Side-chain substitutions in a minibinder against Daphnia glutaredoxin-2

The surface that the binder covered on mitochondrial glutaredoxin-2 from Daphnia consisted mainly of a loop and the helix that followed it. It offered two tyrosines, a proline and a methionine for packing, with a lysine toward one end and a glutamate toward the other. All structures and outcomes described here were computed predictions, untested by experiment.

Target sequence: MGINSSSPSSEMSGAVTNAIRQRISQNTVVIYSKTYCPYCTMAKEVFDKMRQPYDLIELDQVQDSEQIQDALGKMTGTRTVPRVFVKGQCIGGGTDTQSLYKQGKLQDMLK

Starting binder, 93 residues: SFTERDVFNRPAAAEKFAFIFKLVLGGSTDERELRRARRILRIILRAYRRNPPRRFREMGISAEERRAQIEFRERSLPVAEMLLAEVRRRLAQ

The two are predicted to dock like this:
């Protein structure tokens, strides 16, 4: 009985999830985004105001965006952009990022 | 100046959203800036009200561009409404 490798869809999902986990572990702030998305702009402006560098993935510019959004949905409960990670933890989207900033909590997380 | 037609130039619209977000995050109470933001947001909302999603099927653009325009409108409309409410609140103070 040969190993039946996973379907291509299943193998891509696992590889995509691993890439996300690796990226969020290696970068203090990661934003999964789409260019011109107003909520994504909201998140970016918060970190720009804080002068906090962030790793940015523009999903409308990558070929596997649907797979990435599916993986993000499974990992975080929501597949919509932005998906924002701080020190490996999903903090939500643009309005969540702004709310944490206004409360001073985002600043505490990044201390 | 920024017009209703510019709303469908996504880079131009995004630049205006970025300007207004920066204004709001900075806590601005400058009436001139807030009135300019209000005017821009009114232009955006009027453009969206006059151009429902099905109108993009009639514009002779590619299916890919139509999808992008619909998505941008869908994501932008509630943000524009939220920002306009906040700008109006500050102007009323």
């Amino acid at each position: 009985m040969g190993i039946n490798s996973s379907s291509p869809s299943s193998e891509m999902s696992g590889a995509v999830t691993n890439a996300i986990r690796q990226r969020i572990s290696q970068n203090t702030v990661v934003i999964y985004s789409k260019t011109y998305c107003p909520y994504c702009t909201m998140a970016k402006e918060v970190f720009d105001k804080m002068r906090q560098p962030y790793d940015l993935i523009e999903l409308d510019q990558v070929q596997d965006s649907e797979q990435i959004q599916d993986a993000l949905g499974k990992m975080t409960g929501t597949r919509t952009v932005p998906r924002v990670f701080v020190k490996g933890q999903c903090i939500g989207g643009g309005t969540d990022t702004q709310s944490l900033y206004k409360q001073g909590k985002l600043q505490d997380m990044l201390k | 100046s920024f017009t209703e037609r510019d709303v469908f130039n996504r880079p131009a619209a995004a630049e205006k959203f970025a300007f207004i977000f920066k204004l709001v995050l900075g806590g601005s109470t400058d009436e001139r800036e807030l009135r300019r933001a209000r005017r821009i947001l009114r232009i955006i909302l009027r453009a969206y009200r006059r151009n429902p999603p099905r109108r993009f099927r009639e514009m002779g653009i590619s299916a890919e561009e139509r999808r992008a325009q619909i998505e941008f409108r869908e994501r932008s409309l509630p943000v524009a409404e939220m920002l306009l409410a906040e700008v109006r609140r500050r102007l009323a103070q």

The starting binder met the target with its second and fifth helices. On the second, Arg10, Pro11 and Ala14 gathered around target Tyr36, Phe17 lay against target Pro38, and Phe21 and Leu25 followed the target helix. On the fifth, Glu71 formed a salt bridge with target Lys34, while Phe72, Arg75, Val79 and Met82 ran along the target from Tyr36 to Met42. Each round made one substitution in the incumbent, the best design so far, and was judged against it.

In round 1, predicted binding fell sharply after the substitution of binder Phe17 to Met. The phenylalanine had rested against target Pro38, whereas the variant could not be placed on the target with confidence. Aromatic rings stack well on proline, and a flexible methionine was probably a poor replacement for that flat face.

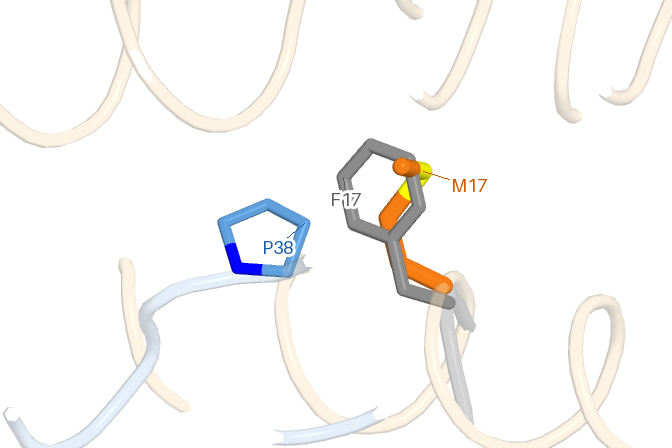
Phe17 to Met, with the variant laid onto the earlier pose, showing the old side chain in gray, the new one in orange and target Pro38 in blue. The close-ups each come from a single predicted structure, whose polar contacts are dashed; the text follows the consensus of the predictions, so the two can differ.

Round 2 introduced Arg75 to Lys, which greatly loosened the binder's modelled grip. The arginine had lain against target Tyr39 and donated a hydrogen bond to the backbone of target Val81. Lysine kept the positive charge but gave no reliable pose, suggesting that charge alone was not what this site required.

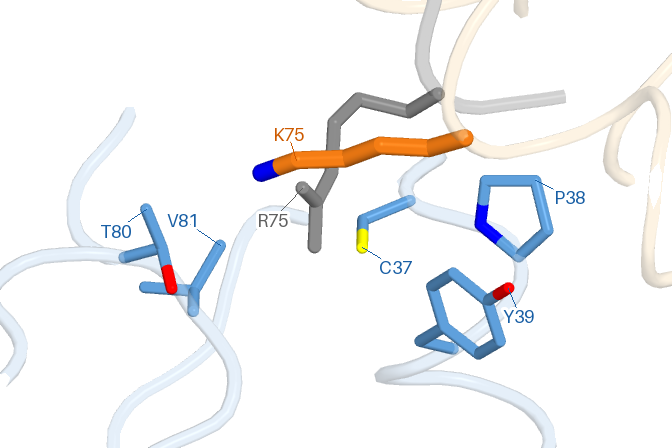
Arg75 to Lys, with target Cys37, Pro38, Tyr39, Thr80 and Val81.

Round 3 evaluated Ala18 to Asn, and this binder was predicted to bind far more weakly than the incumbent. The alanine, on the second helix, had only grazed target Thr41 and Glu45. With asparagine the binding arrangement became uncertain, perhaps because a larger polar group lacked room, or because asparagine suits a helix less well.

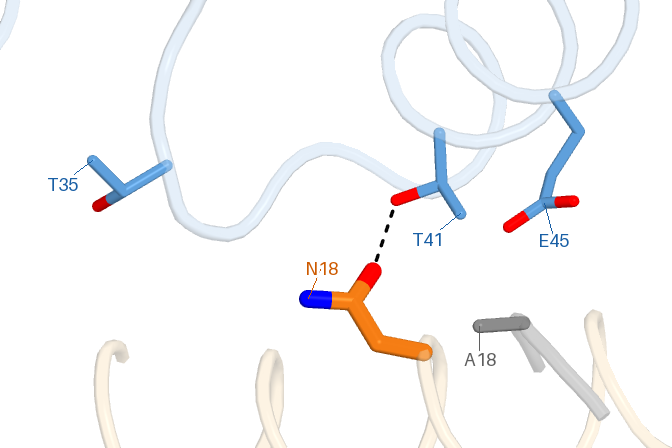
Ala18 to Asn, with target Thr35, Thr41 and Glu45.

Following Lys22 to Arg in round 4, the binder was expected to hold the target more tightly. The lysine, on the second helix, had scarcely reached target Glu45, but arginine lay against it and formed a salt bridge. Its longer reach and broad guanidinium group probably met the carboxylate more easily. This variant became the incumbent.

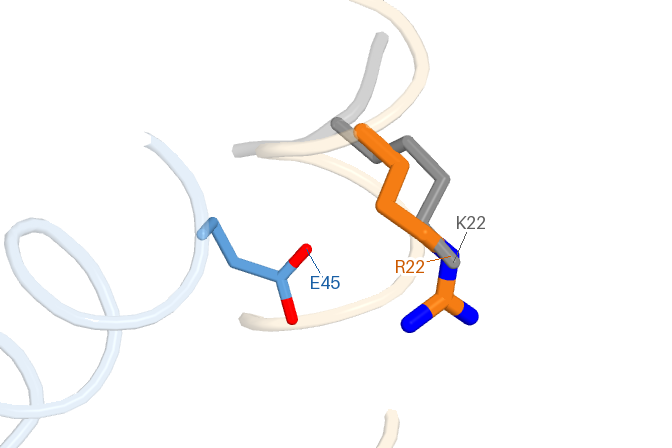
Lys22 to Arg, with target Glu45.

The computed verdict on Phe21 to Leu in round 5 was, in a word, worse. The ring had spanned Thr41, Met42 and Glu45 on the target helix. Leucine found no consistent partner, and the binder took up a different pose. Hydrophobic character apparently did not suffice without the ring's size and shape, and Phe21 stayed.

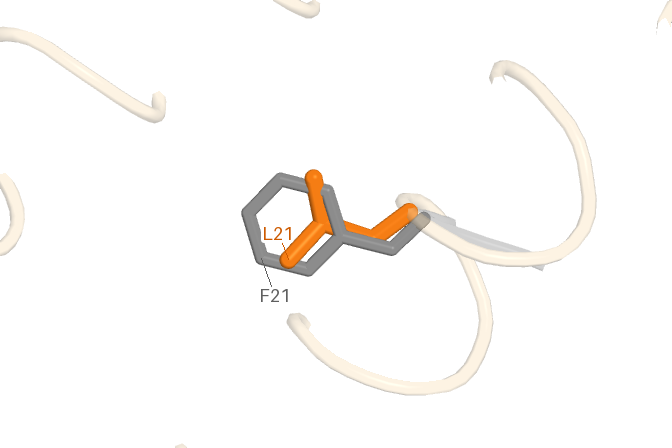
Phe21 to Leu, with the old binder laid onto the new pose and no target residue near enough to draw.

In round 6, modelled binding was greatly reduced after Arg75 to Val. No dependable complex emerged to replace the one in which arginine had engaged target Tyr39 and Val81. Valine is short, branches close to the backbone and has no side-chain hydrogen bond donor, any of which may have counted against it.

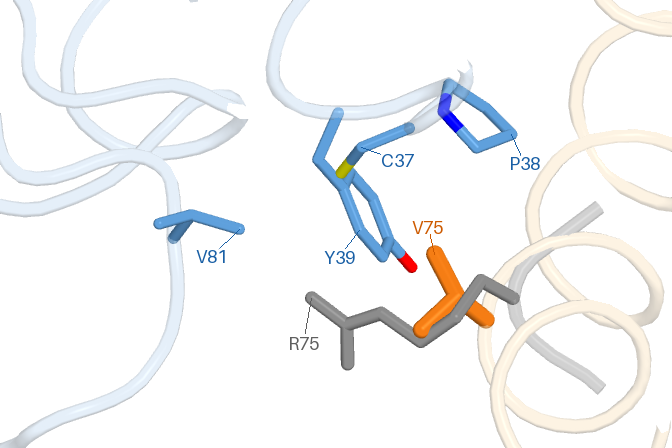
Arg75 to Val, with target Cys37, Pro38, Tyr39 and Val81.

Placing Phe21 to Val in the incumbent in round 7 severely weakened its predicted hold. The variant had no well-defined position on the target. Smaller even than leucine, valine presumably left bare much of the patch that phenylalanine had covered on target Thr41, Met42 and Glu45.

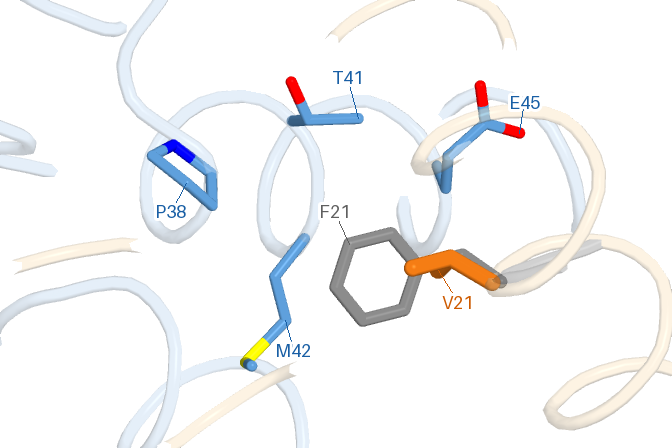
Phe21 to Val, with the variant laid onto the earlier pose beside target Pro38, Thr41, Met42 and Glu45.

Round 8 tested Arg75 to Leu, giving a binder computed to bind much more weakly than the incumbent. Leucine touched target Cys37, but reproduced neither the contact with target Tyr39 nor the hydrogen bond to target Val81. A purely nonpolar side chain seemed ill suited to a site bordered by polar backbone groups.

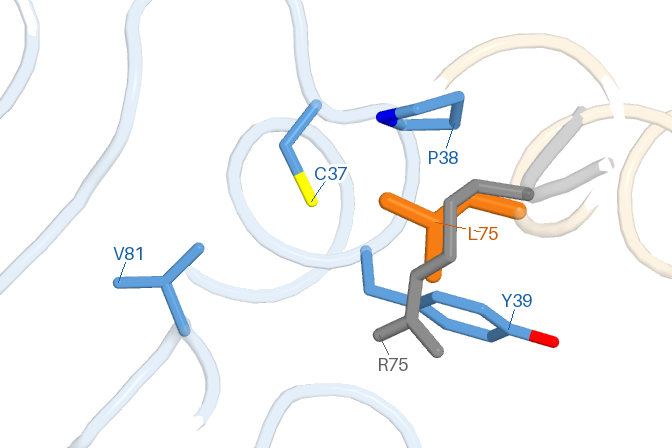
Arg75 to Leu, with target Cys37, Pro38, Tyr39 and Val81.

After Phe21 to Tyr in round 9, the design was expected to bind far less tightly. Only a hydroxyl had been added to the ring that covered target Thr41, Met42 and Glu45, yet no trustworthy pose resulted. The hydroxyl may have been crowded, or buried without a partner. Together with leucine and valine, it pointed to a close fit around phenylalanine.

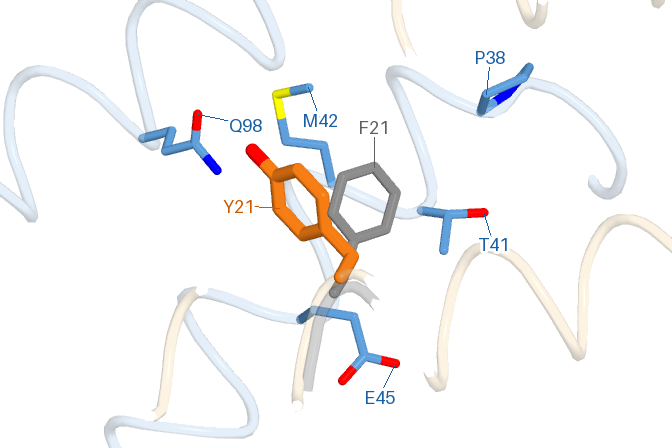
Phe21 to Tyr, with the variant laid onto the earlier pose beside target Pro38, Thr41, Met42, Glu45 and Gln98.

For Arg75 to Gln in round 10, the prediction came down to one word, better. Where arginine had engaged target Tyr39 and Val81, glutamine nestled against target Cys37, Pro38 and Tyr39. The salt bridge from binder Glu71 to target Lys34, seen at the start but absent from the incumbent, also returned. A neutral amide of moderate length plausibly combined fit and polarity in a way that lysine, valine and leucine had not. Gln75 was carried forward with Arg22.

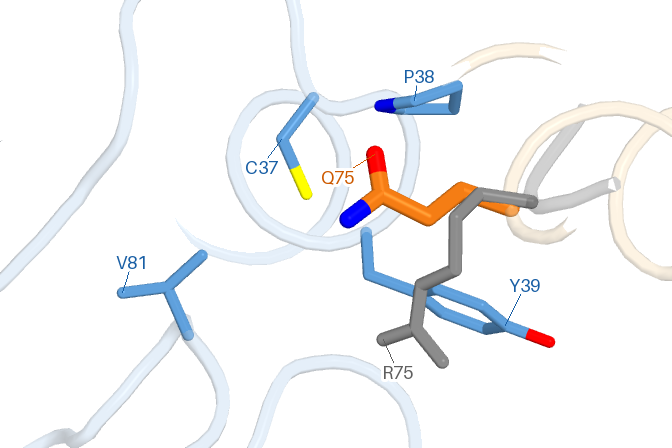
Arg75 to Gln, with target Cys37, Pro38, Tyr39 and Val81.

In round 11, computed binding dropped steeply after Pro11 to Ile. The proline, early in the second helix, had leaned on target Tyr36, while isoleucine kept no steady contact with the target. Its bulky branched side chain may have fitted poorly beside the tyrosine or disturbed this end of the helix.

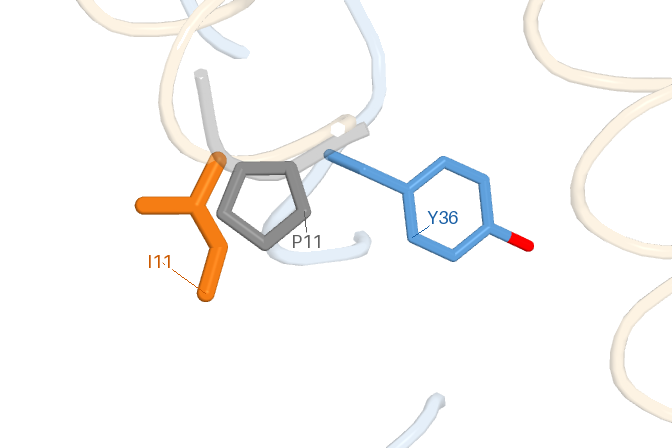
Pro11 to Ile, with target Tyr36.

Introducing Pro11 to Glu in round 12 left the modelled grip about the same. Glutamate preserved the contact with target Tyr36, possibly through its unbranched methylene groups while the charge faced solvent. The proline ring thus appeared dispensable, but with no clear gain the incumbent kept it.

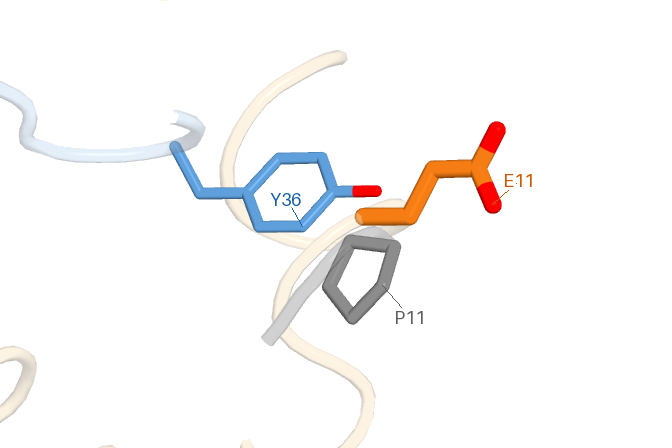
Pro11 to Glu, with target Tyr36.

Round 13 examined Arg10 to Ile, and the variant was predicted to bind much less strongly than the incumbent. Isoleucine still touched target Tyr36, but binder Ala14 no longer did. Arginine can lay its flat, charged end over an aromatic ring, an interaction that isoleucine cannot offer and that may have mattered here.

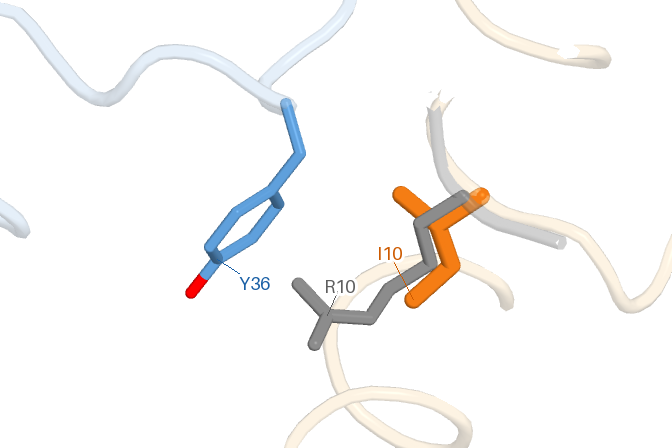
Arg10 to Ile, with target Tyr36.

Following Leu25 to Trp in round 14, far looser binding was expected. Tryptophan retained the leucine's contacts with target Glu45 and Val46 and reached target Met42 and Gln98 as well. On the other helix, however, binder Gln75 lost touch with target Pro38. The large indole may have shifted the binder, gaining local contact at the expense of the overall fit.

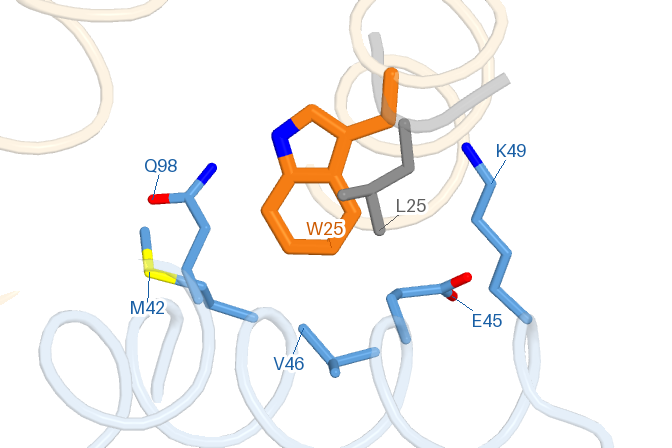
Leu25 to Trp, with target Met42, Glu45, Val46, Lys49 and Gln98.

The predicted effect of Gly26 to Met in round 15 was best summed up as neutral. Glycine and methionine alike merely brushed target Lys49. At this edge of the interface the added side chain apparently found little to engage, and the substitution was not kept.

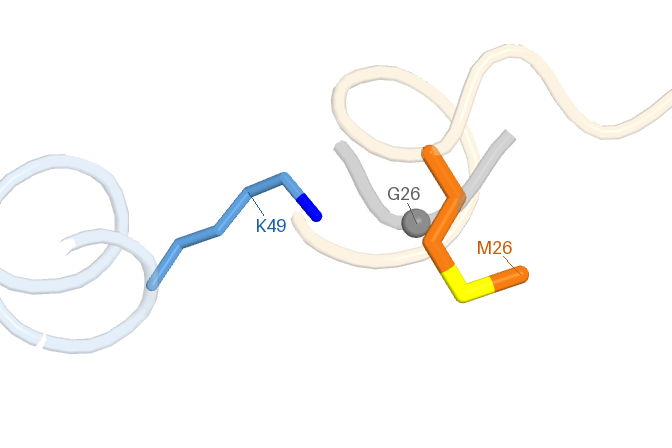
Gly26 to Met, with target Lys49.

In round 16, predicted binding was much reduced after Gln75 to Gly. The substitution removed the side chain that had fitted against target Cys37, Pro38 and Tyr39, and the binder's placement became uncertain. An unfilled space and a more flexible fifth helix were both plausible causes.

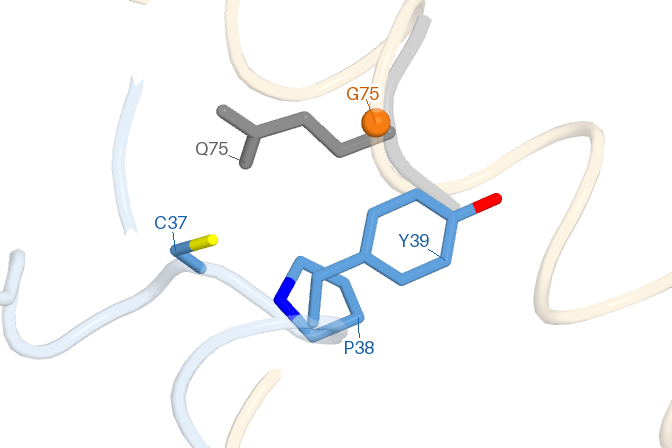
Gln75 to Gly, with target Cys37, Pro38 and Tyr39.

Bringing Arg10 to Tyr into the incumbent in round 17 greatly slackened its computed hold. The new ring met target Tyr36, as arginine had, but binder Pro11 lost its contact with that residue. Both replacements at position 10 had now removed a positive charge and cost a neighboring contact, so either the charge or the flexibility of arginine could have explained its advantage.

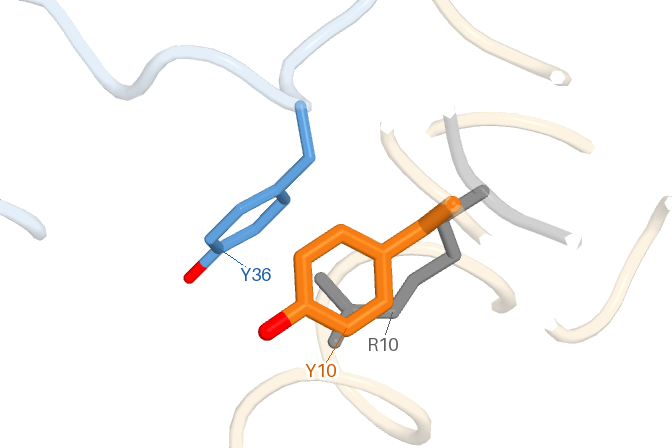
Arg10 to Tyr, with target Tyr36.

Round 18 evaluated Phe72 to Met, and this binder was predicted to bind more strongly than the incumbent. The phenylalanine had by then been touching target Tyr36 and Pro38, whereas methionine touched only Tyr36. Around that tyrosine, binder Ala68 and Glu71 gained contacts, Glu71 adding a hydrogen bond, while binder Pro11 and Ala14 lost theirs. The slimmer, more pliant side chain probably let the fifth helix settle against the target loop. The substitution was kept.

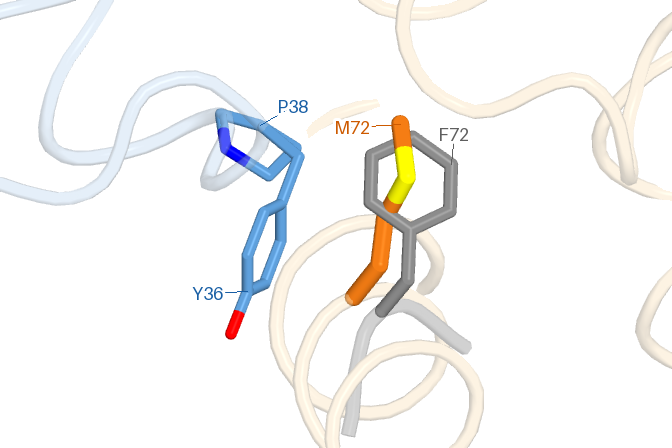
Phe72 to Met, with target Tyr36 and Pro38.

The best design overall thus carried Lys22 to Arg, Phe72 to Met and Arg75 to Gln. It was predicted to bind far better than the starting design, and its interface was modelled with confidence.

Final binder: SFTERDVFNRPAAAEKFAFIFRLVLGGSTDERELRRARRILRIILRAYRRNPPRRFREMGISAEERRAQIEMREQSLPVAEMLLAEVRRRLAQ

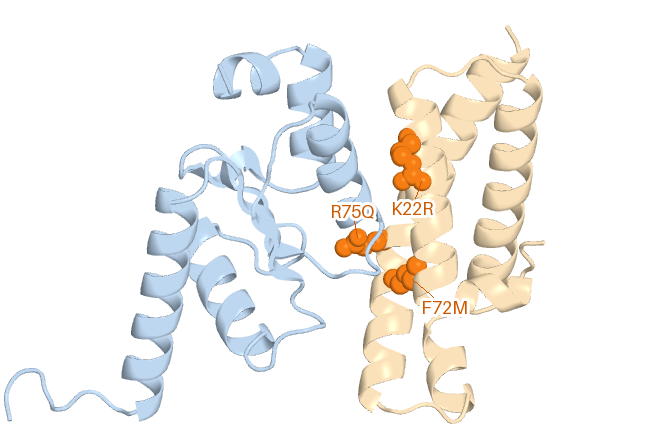
The whole final complex, with the target in pale blue, the binder in pale orange and the side chains that differ from the start as orange spheres.

On the binder's second helix, the predictions favored phenylalanine at position 17 against target Pro38, and again at position 21 across target Thr41, Met42 and Glu45. They preferred arginine at position 10 beside target Tyr36 and at position 22 for a salt bridge with target Glu45, along with a small alanine at 18 and a moderately sized leucine at 25. On the fifth helix, they favored a flexible methionine at 72 against target Tyr36, next to a Glu71 that engaged target Lys34 and Tyr36. Position 75 was best served by the neutral amide of glutamine, which in the final model lay against target Cys37, Pro38 and Tyr39 and hydrogen bonded to the backbone of target Tyr39 and Val81.

In the binder, the predictions argued against giving up the ring at 17 or 21, adding a hydroxyl at 21, or placing asparagine at 18, tryptophan at 25, isoleucine at 10 or 11, or tyrosine at 10. They also disfavored lysine, glycine and the aliphatic side chains tried at 75. Glutamate at 11 and methionine at 26 were tolerated without benefit. As modelled, this target rewarded side chains matched to each site in shape and polarity more than it rewarded added bulk.